This site on a protein-tyrosine phosphatase posed a problem of mixed chemistry. Its loops presented aromatic rings and a methionine among histidines and an aspartate, with a small aliphatic patch on a nearby helix. A binder had to cover nonpolar surface without leaving the polar groups short of partners.

Target sequence: MKVEEHLKTRVLFVCMGNICRSPTAEAVFRQQVRDAGFEQAFHIDSAGTHDYHEGEPPDERAQQAATRRGYDTRTLRARRVHERDFEHFHYILAMDKANLAILRQECPPQYSHKLGLLMQYSRRFSQGVEEVPDPYFGGRQGFEHVLNMVEEAGQELLNRICQEKNIGTSLLGKR

Starting minibinder, 70 residues: MSEEEYIRILRELRREFRRARSLEDLREIAEEVMRVMREVVYNRRLRSIAHELYMLLRDEYKRRREEAAR

Predicted starting complex, target first:
Amino acid sequence: MKVEEHLKTRVLFVCMGNICRSPTAEAVFRQQVRDAGFEQAFHIDSAGTHDYHEGEPPDERAQQAATRRGYDTRTLRARRVHERDFEHFHYILAMDKANLAILRQECPPQYSHKLGLLMQYSRRFSQGVEEVPDPYFGGRQGFEHVLNMVEEAGQELLNRICQEKNIGTSLLGKR
Amino acid sequence: MSEEEYIRILRELRREFRRARSLEDLREIAEEVMRVMREVVYNRRLRSIAHELYMLLRDEYKRRREEAAR
């Protein structure tokens, strides 16, 4: 086992099917971490509360929206949250309250502090924007909204992690 | 709202689903199902029922969207 892996900050994004919201959040956050120069300090993944789409790539509409902004989701495949994830990841961030409720029911009590809503890291959270809505039945606008939300919340998440772990001053210096 | 009331709502939404004629109809029904799912997250029986209906709506929405694109 490499010493580097256990030193990484491990972040898991969770939605229902792992084809629309959580793989988008994964791709966005990975790029934000890479752009900040911290790729080797993070392990980033996504999963679903349900397994209906196990093995499937992200929804083609979600992929198209992500690609228009330069994010690559082509290699991502849906999976269900596994029991091991609760021990393995430091941050387990649900897209909505329904996702979070299922995680709370499945999570061993000693790891429950790892669970939260992604939007808790958004400046918009105090304004009532607490969830990333399911875009499945919406038009193109729904997938663009997901991207807007995960981009904003992801950047604030990265800023907070870097402050807490004293990772690089470049993010803090850019304020 | 009681468990009985949610069951009545989900039954009515399933009837509306059977009569849905457009993608817009399906979207409107799905929005109501998603609202119920959020409200009943801690009731495993209701959550399972709502989730089943949600997945039926998704499958039909995808089918109709794909037909329209041909």

All structures and binding effects described here were computed, not measured.

In the starting model, the binder's second and third helices met around target Phe137, and the loop between them lay against target Ala98 and Ala101. The third helix also reached target Met16, His50, Tyr52 and His53. Each variant was made from and compared with the reference, the best design up to that point.

## Variant 1: A30P + R58N

For the A30P + R58N variant, predicted affinity fell far below that of the starting design. Binder Ala30 had rested on target Phe137, while binder Arg58 had hydrogen-bonded to target His53 and lain against Tyr136 and Phe137. The variant could not be placed reliably on the target. Proline may have distorted the second helix, and asparagine lacked arginine's reach, but their effects were not separated.

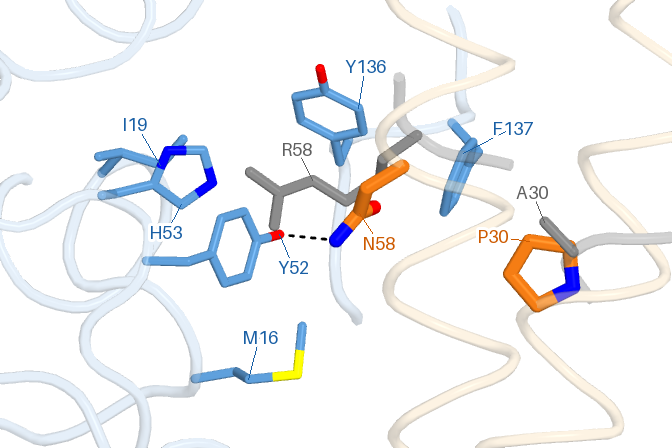
R58N and A30P near target His53, Tyr136 and Phe137, with old side chains in gray, new ones in orange and target residues in blue. Dashes in these pictures mark polar contacts in a single prediction; only those that persist from model to model count as bonds in the text.

## Variant 2: M55I + L57Y

The M55I + L57Y form was predicted to grip the target far less tightly. Binder Met55 had contacted target Tyr52, and binder Leu57 target Phe137. No dependable bound structure emerged. Branched isoleucine or bulky tyrosine may have fitted poorly, and the starting design remained the reference.

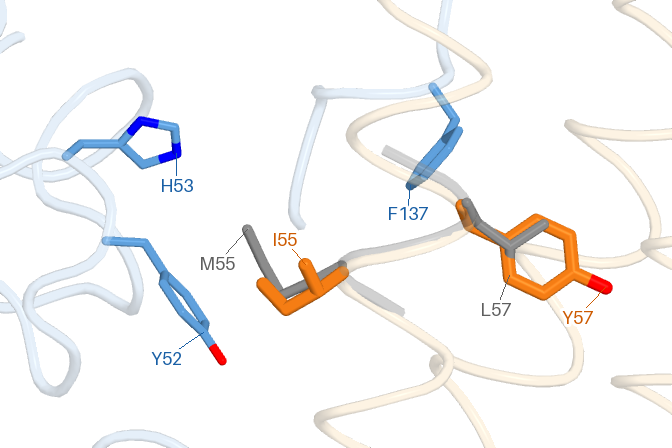
M55I and L57Y near target Tyr52, His53 and Phe137, with the variant laid onto the earlier design's pose.

## Variant 3: R27E + R47Y

With R27E + R47Y, the computed verdict was improved binding, and this variant became the reference. Binder Arg47 had touched target Ile102 and hydrogen-bonded to Gln105. Tyrosine kept the Ile102 contact and exchanged the hydrogen bond for packing against target His50. Binder Glu27 lay against target Phe137 as arginine had, while binder Tyr61 lost its hydrogen bond to the Phe137 backbone. A ring bridging two parts of the target was a plausible source of the gain, though Glu27 may have contributed.

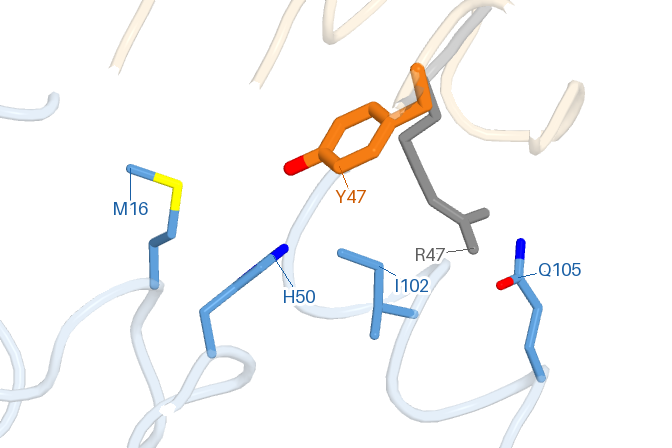
R47Y among target Met16, His50, Ile102 and Gln105.

## Variant 4: Y42F + Y47H + D59G

Following Y42F + Y47H + D59G, the modelled complex was much less stable, so the reference stood. Binder Phe42 preserved the contact with target Ala101, but binder His47 found no steady partner, and Gly59 gave up aspartate's hydrogen bond to target Tyr52. Binder Tyr61 regained its bond to the target Phe137 backbone. The lost contacts, perhaps with glycine loosening the helix, probably outweighed that recovery.

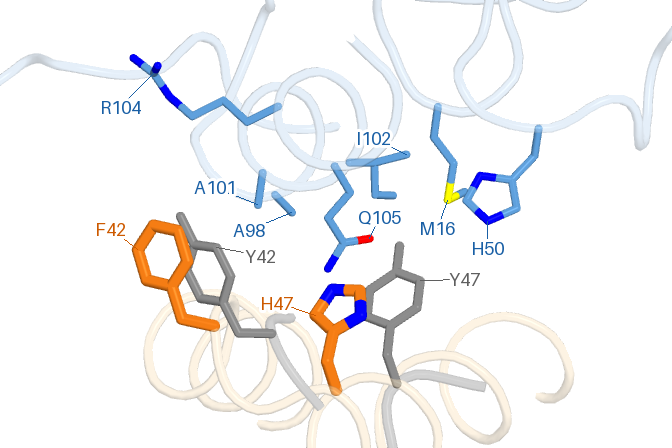
Y47H and Y42F near target His50, Ala101, Ile102 and Gln105.

## Variant 5: L57F + R58L + Y61M

Predicted affinity dropped steeply for L57F + R58L + Y61M, and the mutations were discarded. All three original binder residues had pressed against target Phe137, with Arg58 and Tyr61 also covering target Tyr136. The new binding geometry was uncertain. Reshaping so much of this cluster may have spoiled its fit, and a leucine side chain could not replace the hydrogen bond to target His53.

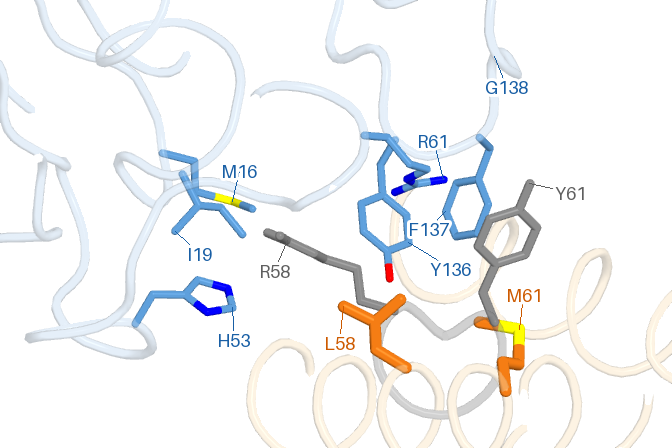
R58L and Y61M near target His53, Tyr136, Phe137 and Gly138.

## Variant 6: L26F + R65E

The L26F + R65E binder was expected to hold the target much more loosely and was not kept. Binder position 26 only grazed target Phe137 before and after. Binder Arg65 had sat close to the like charge of target Arg61, and glutamate turned that pairing into a salt bridge. These apparently favorable contacts did not explain the loss.

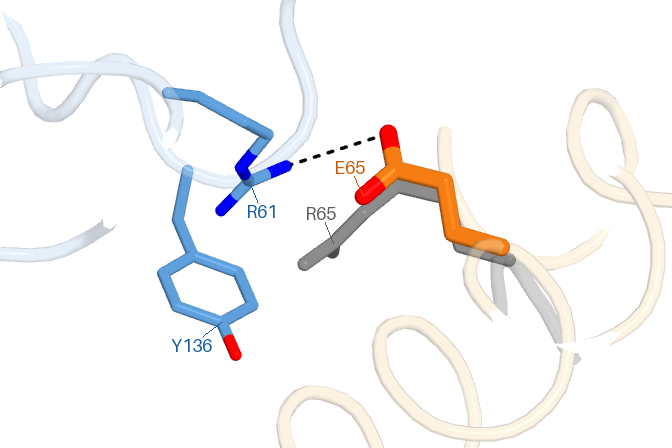
R65E beside target Arg61 and Tyr136.

## Variant 7: E27R + Y54R

For E27R + Y54R, the calculation indicated greatly weakened binding, leaving the reference unchanged. Binder Arg54 retained tyrosine's contacts with target Met16 and Phe137 and replaced its hydrogen bond to Asp134 with a salt bridge. The restored binder Arg27 still met Phe137. Binder Tyr61 came off target Tyr136 and bonded to the Phe137 backbone. Placing a charge among nonpolar groups may have cost more than the salt bridge returned, although the reversal at position 27 could also have mattered.

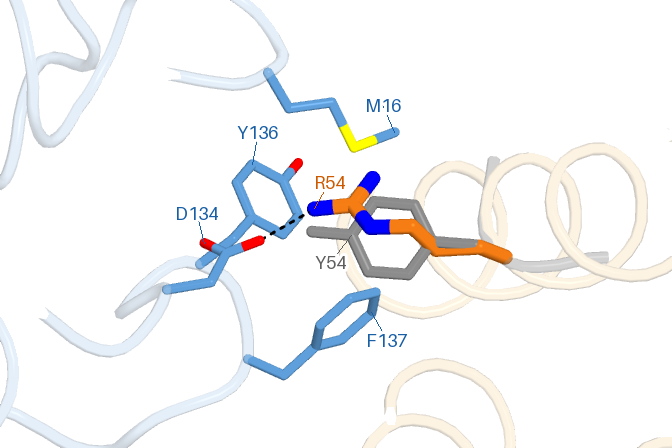
Y54R among target Met16, Asp134, Tyr136 and Phe137.

## Variant 8: M55F + Y61W + K62I

After M55F + Y61W + K62I, the complex was predicted to be far less stable, and the variant was set aside. Binder Met55 had lain on target Tyr52 and binder Tyr61 on target Tyr136 and Phe137, while binder Lys62 had only brushed Tyr136. Larger rings might have crowded these sites, but there was no trustworthy pose to check.

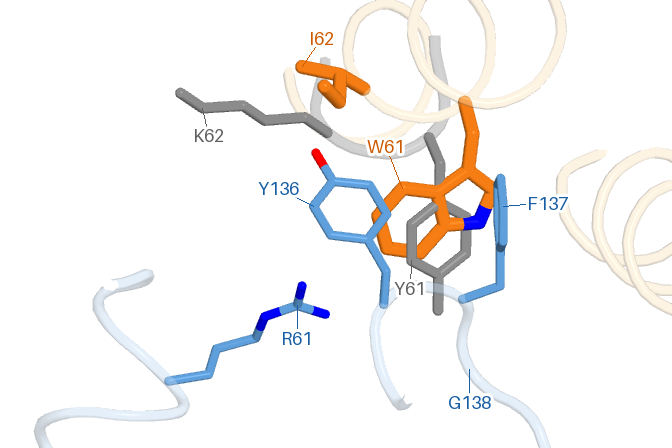
Y61W and K62I near target Arg61, Tyr136 and Phe137.

## Variant 9: Y42L + H51Y

For Y42L + H51Y, predicted affinity rose, and both mutations were carried forward. Binder Tyr51 contacted target Met16 and His50, as histidine had. In the binder's loop, Leu42 met target Gln105 where tyrosine had met Ala101, and neighboring Val41 gained contact with target Ile102. Fuller coverage by the larger ring, a better seated loop, or both could have produced the gain.

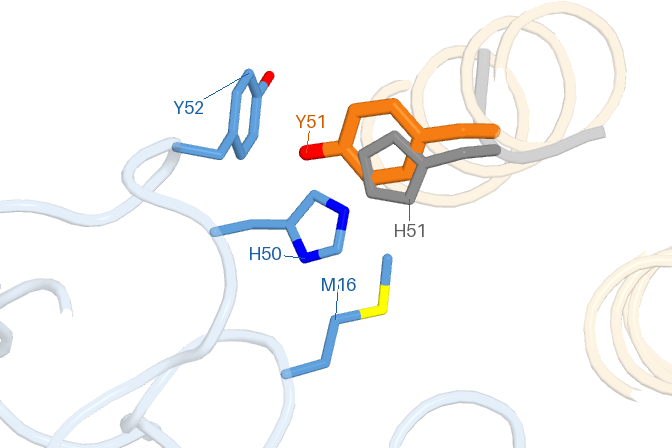
H51Y beside target Met16, His50 and Tyr52.

## Variant 10: F17Y + A68L

The F17Y + A68L form was computed to grip about as tightly as the reference and was not adopted. Neither binder position, 17 in the first helix or 68 near the end of the third, made steady contact with the target before or after. That was consistent with the neutral result.

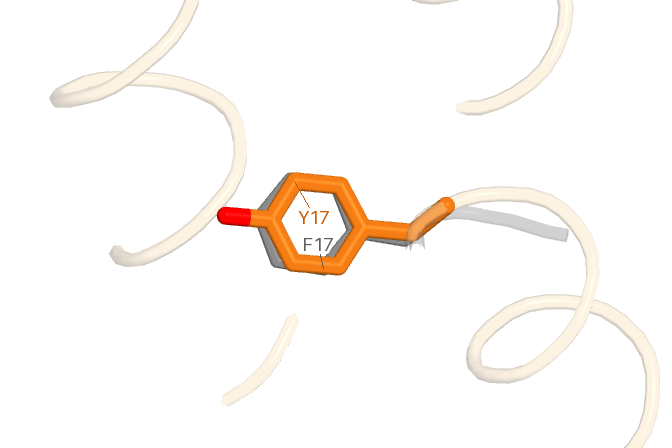
F17Y, with no target residue close enough to be drawn.

## Variant 11: A30V + Y61E

The prediction for A30V + Y61E was much weaker binding, so neither mutation was retained. Binder Ala30 and Tyr61 had both contacted target Phe137, and the tyrosine had also covered target Tyr136 and hydrogen-bonded to the Gly138 backbone. The variant's placement was unresolved. Valine may have been too bulky, while glutamate put a charge where a ring had met other rings.

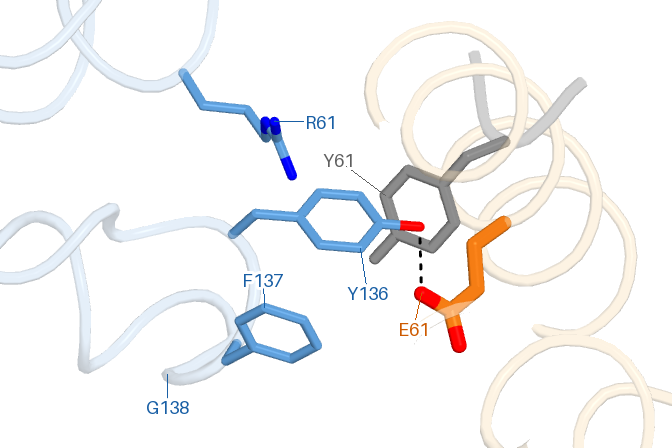
Y61E near target Arg61, Tyr136, Phe137 and Gly138.

## Variant 12: E27D + Y54W + K62A

Following E27D + Y54W + K62A, the computed stability of the complex fell sharply, and the reference held. Binder Tyr54 had combined packing against target Met16 and Phe137 with a hydrogen bond to Asp134. Binder Glu27 had leaned on Phe137, and binder Lys62 had skimmed target Tyr136. No reliable pose was obtained. Tryptophan, larger and without the hydroxyl, may have suited the site poorly, though the two shortened side chains could not be excluded.

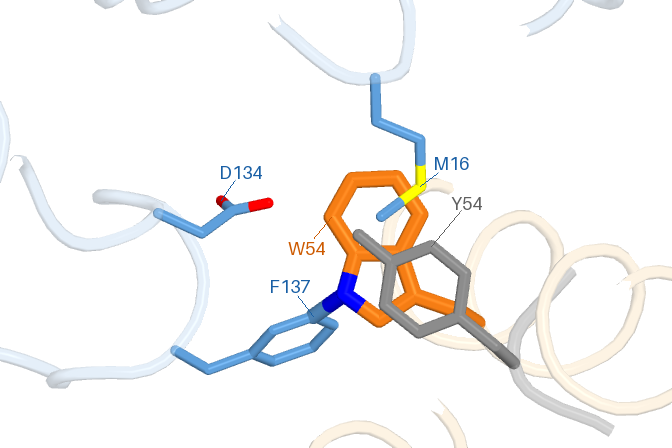
Y54W among target Met16, Asp134 and Phe137.

## Variant 13: M34Q + R35Q + R58H

Predicted affinity increased for M34Q + R35Q + R58H, which became the reference. Binder Gln34 hydrogen-bonded to target Asp134, where methionine had simply rested against Asp134 and Phe137. Binder His58 gave up arginine's packing against target His53 and Phe137 but kept the His53 hydrogen bond and the Tyr136 contact. It also added side-chain and backbone hydrogen bonds to Tyr136. Binder position 35 had no steady target partner in either form. Better pairing of polar groups probably helped, but no mutation was tested alone.

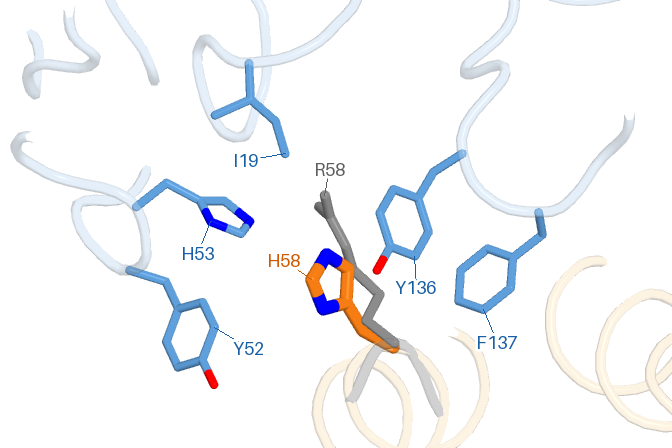
R58H near target Tyr52, His53, Tyr136 and Phe137.

## Variant 14: K62F + R65N

The K62F + R65N form was predicted to hold on far less tightly and was dropped. Binder Phe62, like lysine, scarcely reached target Tyr136, and binder Asn65 lost the contact with target Arg61. Hydrogen bonds also disappeared between binder Tyr47 and target His50, and between binder Tyr61 and the target Gly138 backbone. Together with variant 6, this suggested that binder Arg65 offered useful packing despite its charge, although both tests included a second mutation.

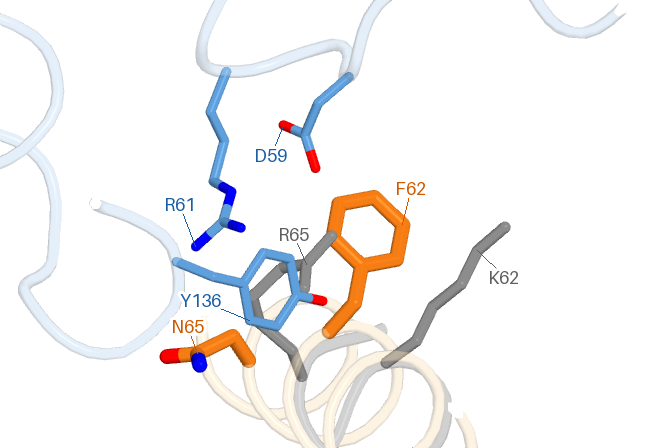
R65N and K62F near target Asp59, Arg61 and Tyr136.

## Variant 15: A30T + R38L + V41S

With A30T + R38L + V41S, modelled binding weakened greatly, and the reference was retained. Binder Val41 had covered target Ala98, Ala101 and Ile102, binder Arg38 had just reached Ala98, and binder Ala30 had adjoined target Phe137. No convincing complex emerged. Serine may have covered the aliphatic patch poorly, and threonine, like valine earlier, may have crowded position 30.

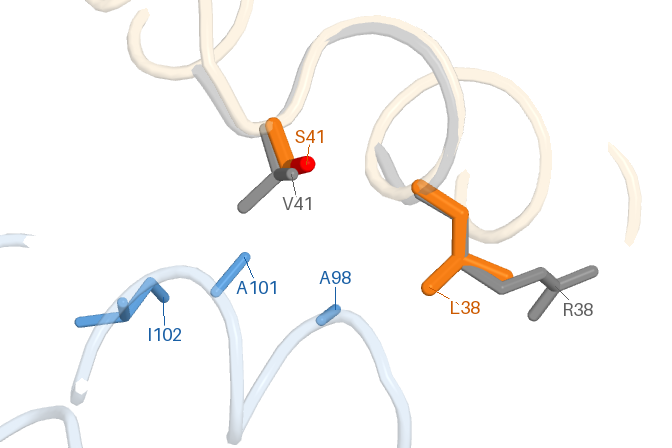
V41S and R38L near target Ala98, Ala101 and Ile102, with the variant laid onto the earlier design's pose.

## Variant 16: E27K + V41D + K62H

After E27K + V41D + K62H, the complex was expected to be much less stable, and the variant was not pursued. Its contacts could not be assigned with confidence. Aspartate in place of binder Val41 would have faced the target's aliphatic patch, a likely penalty for a charged group. The charge reversal beside target Phe137 and the histidine at the edge of target Tyr136 may also have contributed.

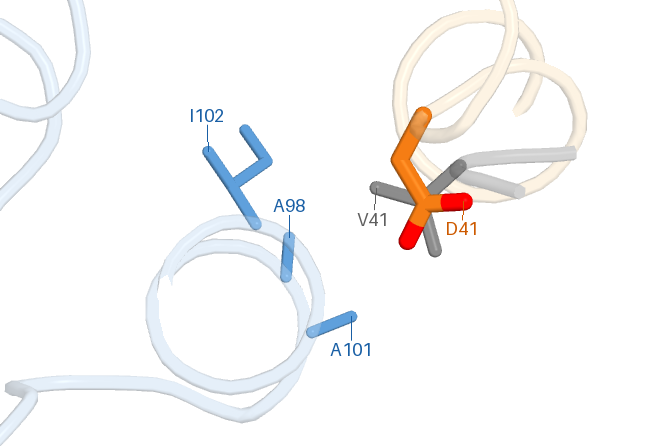
V41D beside target Ala98, Ala101 and Ile102.

## Variant 17: Y47F + H58N

For Y47F + H58N, predicted affinity fell far below the reference, which stayed in place. Binder Phe47 touched target Met16, His50 and Tyr52 but lacked tyrosine's hydrogen bond to His50. Binder Asn58 lay against target Tyr136 and Phe137 without histidine's bonds to His53 and Tyr136.

The whole binder also shifted. Its Leu42 gained target Ala101 and Ile102, its Val41 left Ala101, its Met37 left Met16, and its Tyr51 exchanged His50 packing for a hydrogen bond to His53. The lost hydrogen bonds may have helped keep the binder in register.

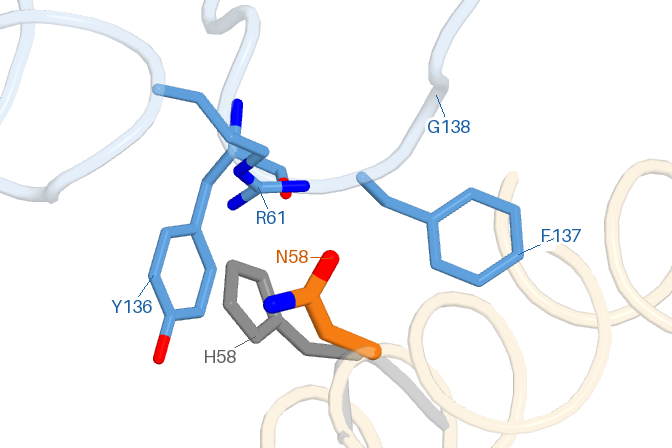
H58N near target Tyr136, Phe137 and Gly138, with the old binder laid onto the new pose.

## The resulting design

Variant 13 was the best design overall, with far better predicted binding than the start. It carried R27E + M34Q + R35Q + Y42L + R47Y + H51Y + R58H.

Final sequence: MSEEEYIRILRELRREFRRARSLEDLEEIAEEVQQVMREVVLNRRLYSIAYELYMLLHDEYKRRREEAAR

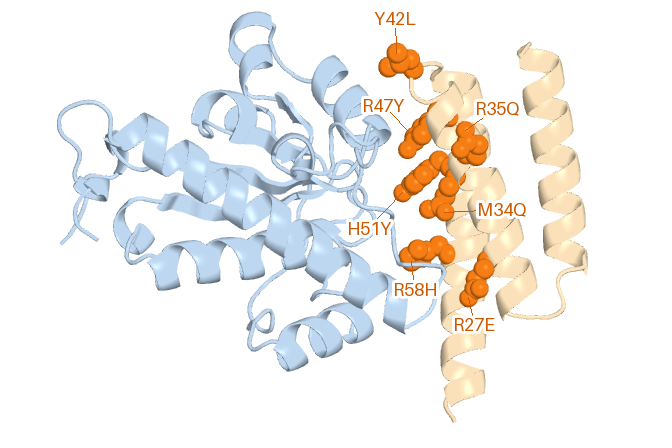
The whole final complex, with the target in pale blue, the binder in pale orange and side chains that differ from the start as orange spheres.

## What the predictions favored

Against the target's loops, the predictions favored rings that could both pack and hydrogen-bond. Binder Tyr47 paired with target His50, Tyr54 with Met16, Asp134 and Phe137, His58 with His53 and Tyr136, and Tyr61 with Tyr136 through Gly138. Binder Gln34 and Asp59 supplied polar partners for target Asp134 and Tyr52, respectively.

Close packing completed the favored interface. The binder's small Ala30, its Leu57 and its Glu27 met target Phe137, its Met37 and Tyr51 covered target Met16, and its Met55 lay on target Tyr52. In the binder's loop, aliphatic Val41 and Leu42 suited the target helix from Ala98 to Gln105.

The predictions disfavored variants with proline or branching at binder position 30, a polar residue at 41, or replacements for Tyr47, Tyr54, Met55, Leu57 or Tyr61. Variants with new salt bridges from binder positions 54 or 65 also fared poorly. Because mutations always came in groups, these preferences remained inferences, but together they pointed to snug nonpolar packing supported by hydrogen bonds from mostly neutral side chains.